The target is a polysaccharide biosynthesis protein from Gammaproteobacteria.

Target sequence: MKKEKVVLAAFGEGGHESQMNRLICGLEEGLALPVISLTDSTREYHWSHKRILLPEVRDKHRRDIVGAVKRIAHLFIMFRKIASHYDIEAVISTGPGVAFFVALYFKCFASAKVIHIETWSRFYSRSLTGKLIYRIADKFYVQNEELLALYPNAEFSGRL

Starting minibinder: MREREEELYEAIVEEFADEGVDVDDPEGREDARLALAFVLLMLRFAELEYDEDEVSEEEVEELFEIMEAAAREVREARERRRRRRRR

Backbone model:
Amino acid sequence: MKKEKVVLAAFGEGGHESQMNRLICGLEEGLALPVISLTDSTREYHWSHKRILLPEVRDKHRRDIVGAVKRIAHLFIMFRKIASHYDIEAVISTGPGVAFFVALYFKCFASAKVIHIETWSRFYSRSLTGKLIYRIADKFYVQNEELLALYPNAEFSGRL
Amino acid sequence: MREREEELYEAIVEEFADEGVDVDDPEGREDARLALAFVLLMLRFAELEYDEDEVSEEEVEELFEIMEAAAREVREARERRRRRRRR
Repeated sequence: MKKEKVVLAAFGEGGHESQMNRLICGLEEGLALPVISLTDSTREYHWSHKRILLPEVRDKHRRDIVGAVKRIAHLFIMFRKIASHYDIEAVISTGPGVAFFVALYFKCFASAKVIHIETWSRFYSRSLTGKLIYRIADKFYVQNEELLALYPNAEFSGRL
Repeated sequence: MREREEELYEAIVEEFADEGVDVDDPEGREDARLALAFVLLMLRFAELEYDEDEVSEEEVEELFEIMEAAAREVREARERRRRRRRR
């Protein structure tokens, strides 16, 4: 009947994860919905109601394309299962590339809002992930004011 | 469907079968085609990400074209599922 409304937090391990943690910790009183994290990080966070571990989908050495395809197919099945259990209000992304695919899937399939925060490590050039998410984001934030020239509809968020 | 795309599709179907998704079912078949669209996008993205600093504007536009195709597939699948449920 009625699915539980949630927000997805999509982020990769490392700096993306740290930026997501700082973002969510700063917003907890204002965020009324449960957060489901989709990440390749094994760390647990008090703000995450459920952590869904994403498979590694990159083929860094280009040696096992069939394996990479199967991992991507598995990711798609995971997205299907999430959409069957939850009403996705929004996807919040700090990157990297897998967060873009989460955002794309749920925006197109579930009409989710896409909120992206571009990495603080970019000043004068756009990341590939940033270029792609910019086309689909409902809100696109940059952490360096210099990037506003490259992302004209973005907003400056300050640094996380 | 191209010969390369057929190989990718077969790999997707194998993974779907291992996870209990039946491609003889209309919804399962739609999901396999949607997954193929995402596979093509993710594989091309990974190729370009490898040498991100060397990516041309033409290559970025190619990614947008693949992205738009994938989005179109999702919208069409949603419409087909809506029509089936009305029957």

All structures and binding outcomes here come from computation, not experiment.

Trial 1 is Ala35→Leu/Phe38→Trp, in the binder's second helix. Ala35 rests against the target's Phe76, and Phe38 against Phe76, Leu104 and Tyr105. The pair is disfavored by the calculation. Leu35 adds the target's Ala73, while Trp38 trades Phe76 for Phe109. The binder's first helix loses contacts with Val69 and Ala73, so the extra bulk may be pushing it away. The starting design remains the baseline.

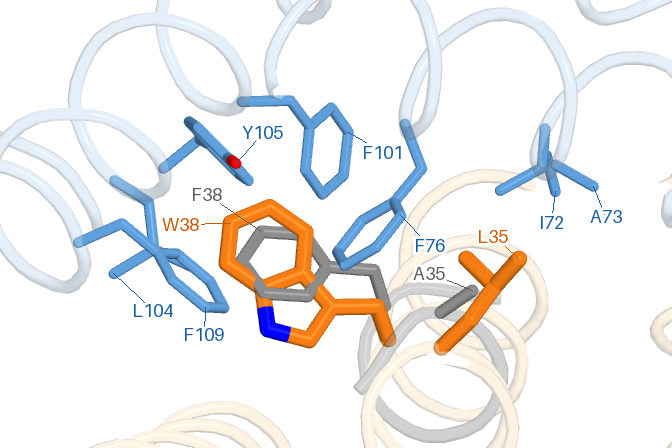
Phe38→Trp/Ala35→Leu near target Ala73, Phe76 and Tyr105, with old side chains gray, new ones orange and target residues blue. Throughout, dashed lines are the polar contacts of just the one model drawn; a bond that most other predictions lack is treated as absent in the text.

Trial 2 makes Ile12→Val/Leu63→Gln. Ile12, in the first helix, touches the target's Ala73, and Leu63, in the third, touches Leu128 and Leu132. The predicted outcome is essentially unchanged, so the baseline stays. Val12 still reaches Ala73, and Gln63 keeps only Leu132. The binder's Met67 also picks up Leu132, perhaps compensating.

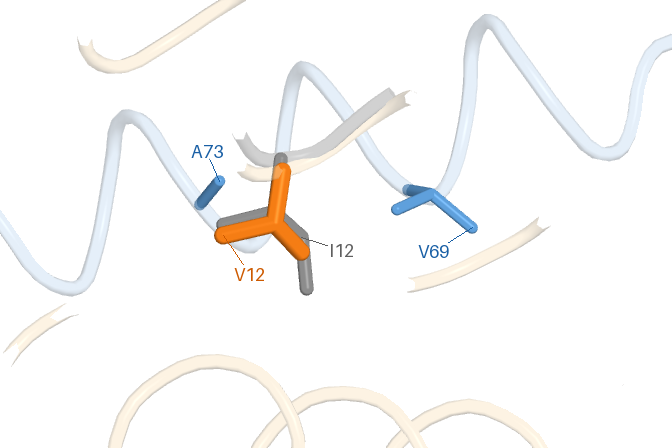
Ile12→Val beside target Val69 and Ala73.

Trial 3 brings Phe16→Ile/Glu52→Leu. Phe16 covers the target's Ala73, Phe76 and Ile77. Glu52, in a binder loop, forms a salt bridge with Arg122, lies against Leu128 and hydrogen-bonds to its backbone. This variant underperforms in silico and is dropped. Ile16 retains only Ile77, and Leu52, with neither a charge nor a side-chain hydrogen-bond acceptor, finds no lasting partner. Either loss could be responsible.

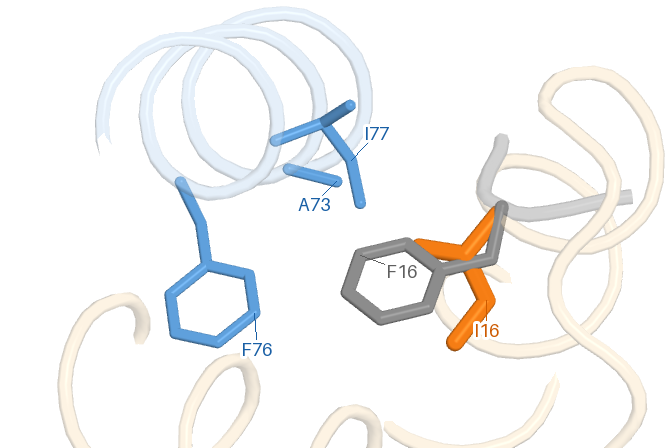
Phe16→Ile beside target Ala73, Phe76 and Ile77.

In trial 4, Ile12→Tyr/Glu52→Phe puts aromatic rings at the contact with the target's Ala73 and at the link to Arg122 and Leu128. The result is a large predicted loss, and the baseline holds. The model cannot place this binder reliably, so its contacts are unknown. Crowding at position 12 and removal of the acid at 52 are both plausible causes.

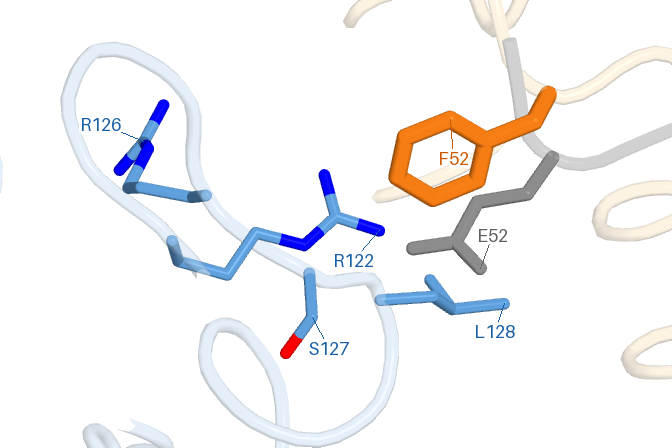
Glu52→Phe with target Arg122, Arg126, Ser127 and Leu128.

Trial 5 is Ala35→Phe/Val74→Tyr. Ala35 faces the target's Phe76, while Val74, in the third helix, sits against Cys108 and Phe109. By the model, this design is far less likely to bind, and it is discarded. Phe35 spreads across Ile72, Ala73 and Phe76, and Tyr74 adds a hydrogen bond to the Cys108 backbone. However, the binder's Ile12 and Phe16 lose Ala73, and Glu14 loses its salt bridge with Lys70. As in trial 1, a bigger residue at 35 seems to displace the first helix, though Tyr74 may share the blame.

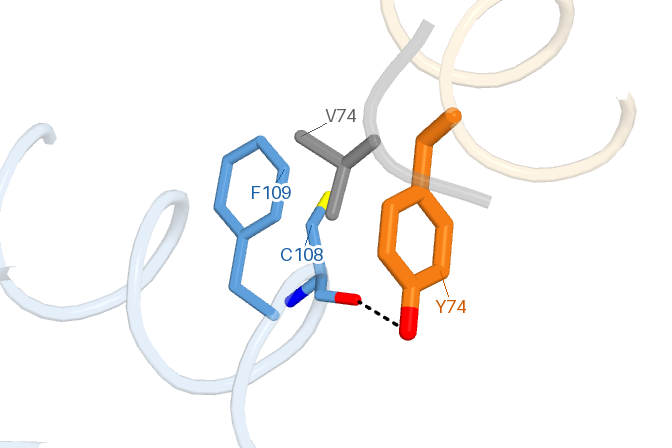
Val74→Tyr beside target Cys108 and Phe109.

Trial 6 combines Glu15→Leu/Glu57→Tyr. Glu15 lies along the target's Lys70, Ala73 and His74, hydrogen-bonding to the histidine, whereas Glu57 only grazes Arg126 and Lys131. The calculation has no clear preference, leaving the baseline in place. Leu15 keeps Ala73 and His74 without the hydrogen bond, and Tyr57 makes no stable contact. The binder's Glu14 loses its salt bridge, but Leu8 gains the target's Val69 and Phe38 gains Phe79, so new packing may offset the polar losses.

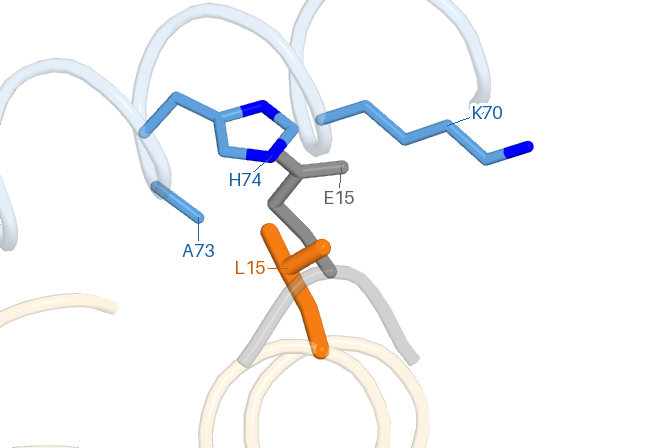
Glu15→Leu beside target Lys70, Ala73 and His74.

Trial 7 makes Leu43→Ala/Glu49→Val in the second helix. Leu43 nestles against the target's Ile65 and Ile72, and Glu49 just brushes Arg58 and Leu128. The mutations are predicted to destabilize the complex and are not kept. Ala43 falls out of contact, Val49 only skims Leu128, and the binder's Met42 loses Leu75. Lost hydrophobic packing at 43 is the likelier cause, since Glu49 had little contact to lose.

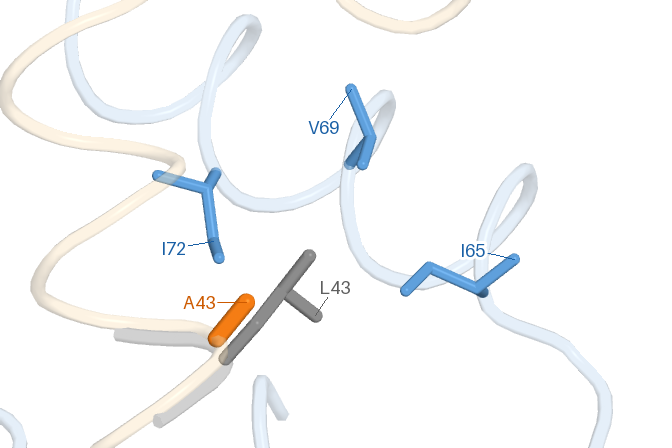
Leu43→Ala near target Ile65, Val69 and Ile72.

Trial 8, Ile12→Arg/Glu14→Ile, changes the first helix where Ile12 meets the target's Ala73 and Glu14 pairs with Lys70. It is a predicted loss, so the baseline stands. Arg12 hardly reaches Val69, Ile14 makes no lasting contact, and the binder's Glu15 lets go of His74. Putting a charge against a nonpolar patch while removing the lysine's partner probably loosens this helix.

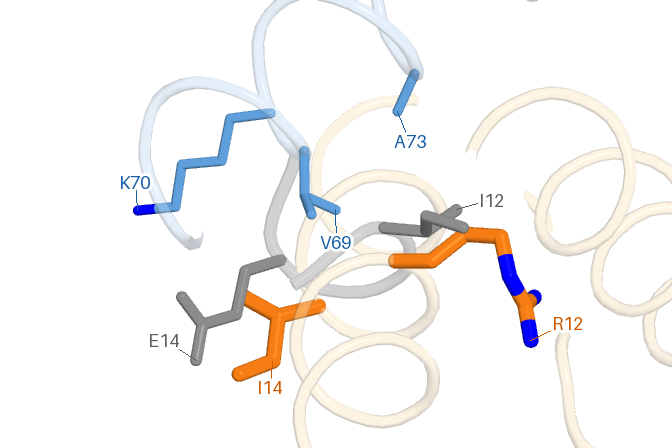
Ile12→Arg/Glu14→Ile near target Val69, Lys70 and Ala73.

Trial 9 is Glu19→Asn/Glu68→Asp. Glu19, in the first helix, hydrogen-bonds to the target's His74 and touches Ile77, while Glu68, in the third, has no consistent partner. The pair is favored by the calculation and becomes the baseline. Asn19 keeps Ile77 but drops the hydrogen bond, and Asp68 shows no stable contact in this prediction. Elsewhere, the binder's Ile12 gains Val69 and Met67 loses Ile136. These small shifts do not really explain the gain.

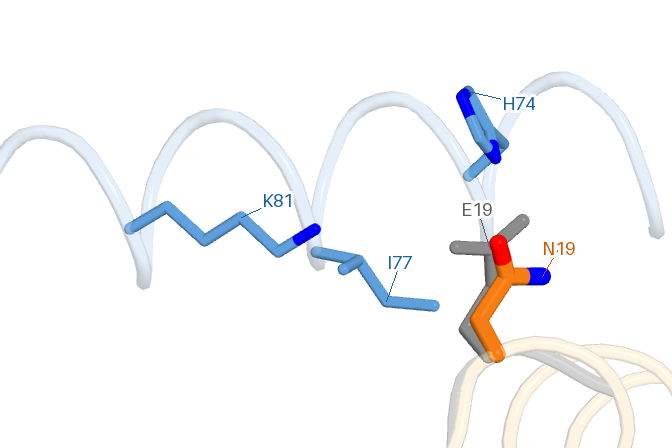
Glu19→Asn near target His74, Ile77 and Lys81.

Trial 10 adds Phe38→Leu/Ala71→Val. Phe38 lies against the target's Phe76, Leu104 and Tyr105, and Ala71, in the third helix, scarcely reaches Cys108. This design outperforms the baseline in silico and replaces it, carrying Asn19 and Asp68 along. Leu38 now contacts Phe76 and Phe101, Val71 packs against Cys108, and the binder's Met42 gains Phe100 while losing Val57. Leucine may fit between the target's rings more easily than phenylalanine, and valine may fill a small gap, but this trial cannot separate the two.

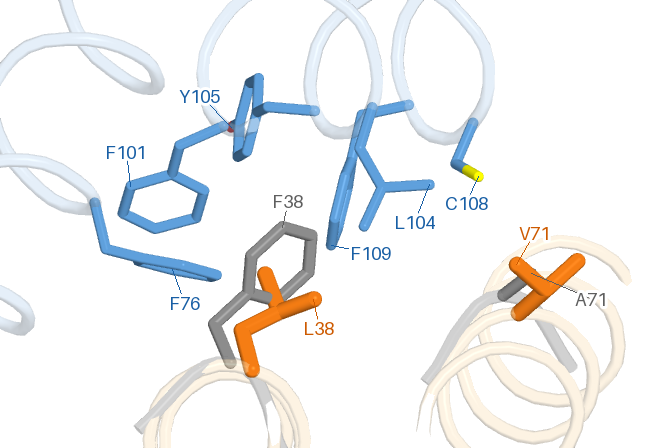
Phe38→Leu/Ala71→Val among target Phe76, Phe101, Leu104, Tyr105 and Cys108.

Trial 11 tries Leu41→Val/Glu52→Lys. In the baseline, Leu41 touches the target's Phe100, and Glu52 still holds Arg122 and Leu128. The variant is less likely to bind, by the model, and is set aside. Val41 shifts to Phe101, the binder's Met42 loses Phe100, and Lys52 has no regular partner. A positive charge cannot replace the salt bridge with arginine and may be repelled, although the shorter residue at 41 could also contribute.

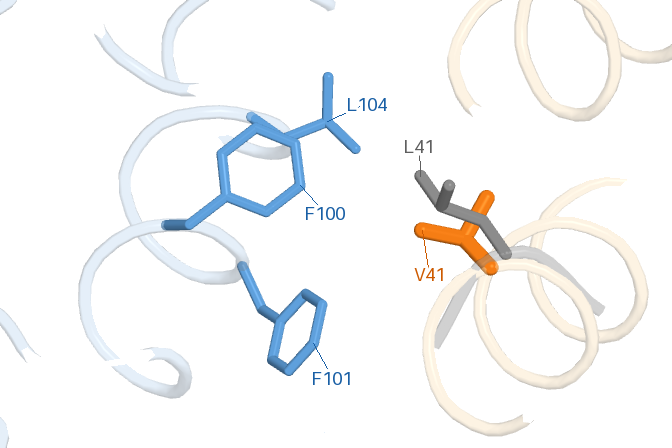
Leu41→Val beside target Phe100, Phe101 and Leu104.

Trial 12 is Ala11→Leu/Leu63→Ile. Ala11, in the first helix, meets the target's Val69 and Lys70, and Leu63 meets Leu128 and Leu132. The design performs about equally in silico, so the baseline is retained. Leu11 contacts Val66 and Val69, but the binder's Leu8 and Ile12 lose Val69, which looks like an even trade. Ile63 keeps only Leu132, with Met67 joining it there as in trial 2.

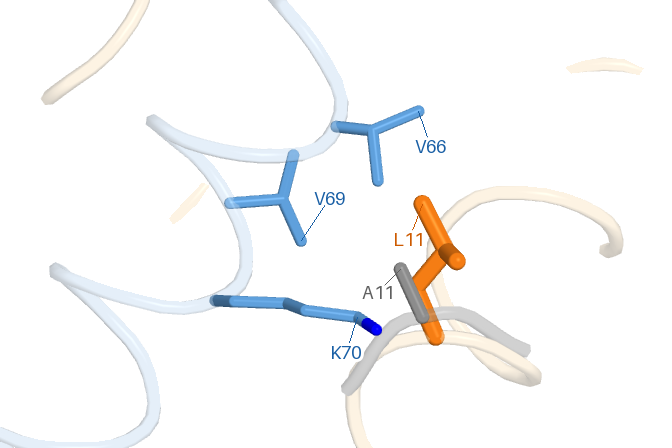
Ala11→Leu beside target Val66, Val69 and Lys70.

Trial 13 makes Ile12→Val/Val71→Ala, trimming side chains that touch the target's Val69 and Ala73, and Cys108, respectively. There is no clear predicted gain or loss, and the baseline keeps Ile12 and Val71. Val12 holds only Ala73, and Ala71 is again almost out of reach of Cys108. That hints that Leu38 mattered more in trial 10, though the accompanying mutation at 12 prevents a clean comparison.

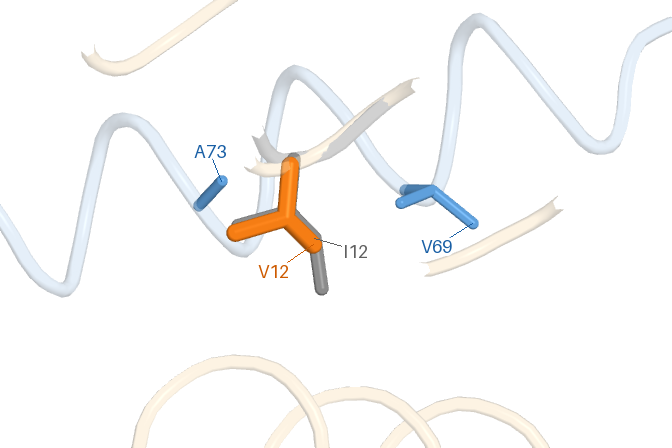
Ile12→Val with target Val69 and Ala73.

Trial 14 is Leu38→Ala/Glu52→Ile. Leu38 sits against the target's Phe76 and Phe101, and Glu52 links to Arg122 and Leu128. The pair is strongly disfavored by the calculation and is not adopted. Ala38 still touches both rings and adds Ile72, but Ile52 loses its hold, and the first helix sheds contacts with Val69 and Lys70. A new salt bridge from the binder's Asp25 to Arg80 does not make up for this. The binder may be shifting to fill the space left at 38, on top of losing its loop anchor.

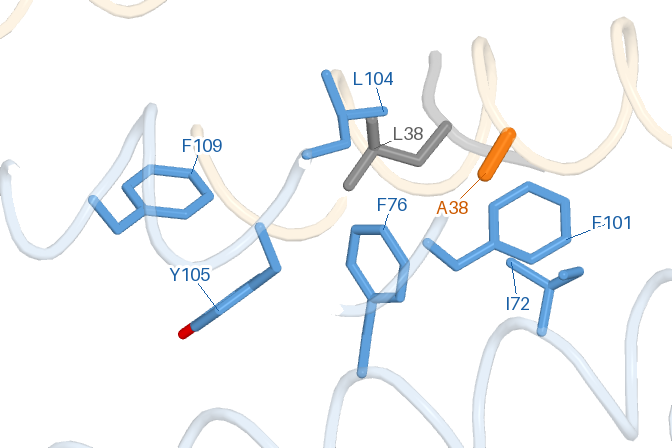
Leu38→Ala among target Ile72, Phe76, Phe101 and Tyr105.

Trial 15 makes Tyr50→Trp/Glu57→Lys, at binder residues that only brush the target's Lys60 and Lys131, respectively. Predicted binding stays about level, and the baseline stays too. Trp50 settles against Lys60, while Lys57 has no lasting contact. Both positions appear peripheral, which fits the indifference to Tyr57 in trial 6.

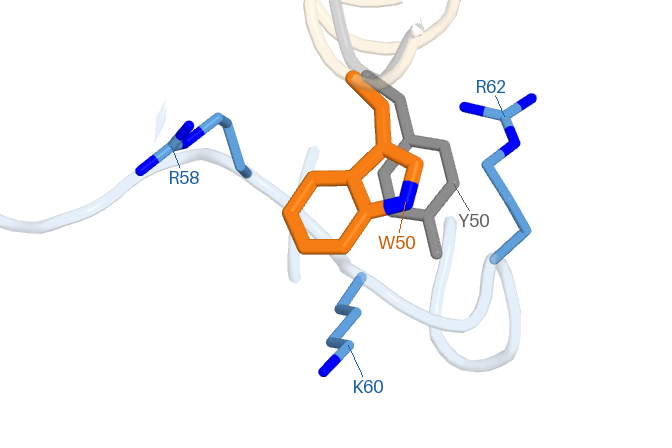
Tyr50→Trp near target Arg58, Lys60 and Arg62.

The best design overall is the one from trial 10, carrying Glu19→Asn/Phe38→Leu/Glu68→Asp/Ala71→Val. It is strongly favored over the start by the calculation, and its interface is modelled with confidence.

Final sequence: MREREEELYEAIVEEFADNGVDVDDPEGREDARLALALVLLMLRFAELEYDEDEVSEEEVEELFEIMDAAVREVREARERRRRRRRR

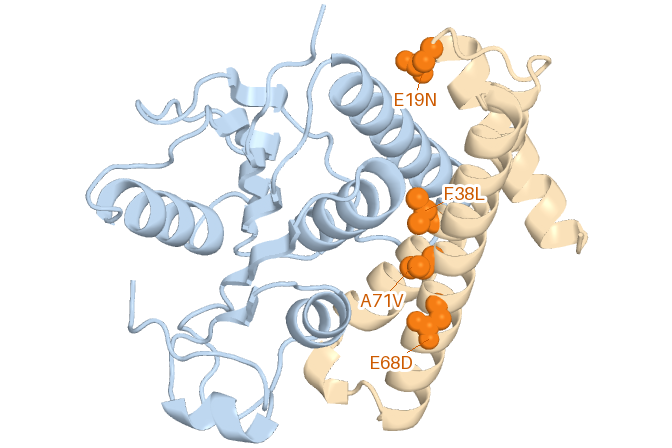
The final complex, with the target pale blue, the binder pale orange and side chains that differ from the start as orange spheres.

The predictions favor a closely fitted hydrophobic core. Binder Leu38, Val39, Leu41, Met42, Leu43 and Phe45 cover a target surface formed by Val69, Ile72, Phe76, Phe100, Phe101, Leu128 and Leu132. Position 38 does best in a design with leucine, position 35 with alanine, and position 12 with isoleucine or valine. In the third helix, Phe64 and Met67 meet the target's Arg135 and nearby nonpolar residues, while Val71 and Val74 cover Cys108.

Around that core, the favored design places acids opposite the target's basic residues: Glu14 with Lys70, Asp31 with Arg80, Glu52 and Asp53 with Arg122 and, in the final model, Asp68 with Arg135. Glu52 has the strongest case, since every variant replacing it is a predicted loss, although each carries another mutation too. Binder positions 11, 15, 50, 57 and 63 appear more tolerant.

The predictions argue against bulk at 35, tryptophan or alanine at 38, tyrosine or arginine at 12, trimming Phe16 or Leu43, and losing the acid at 52. Since all of these come from paired mutations, treat them as tendencies, and judge any new contact by what it displaces elsewhere.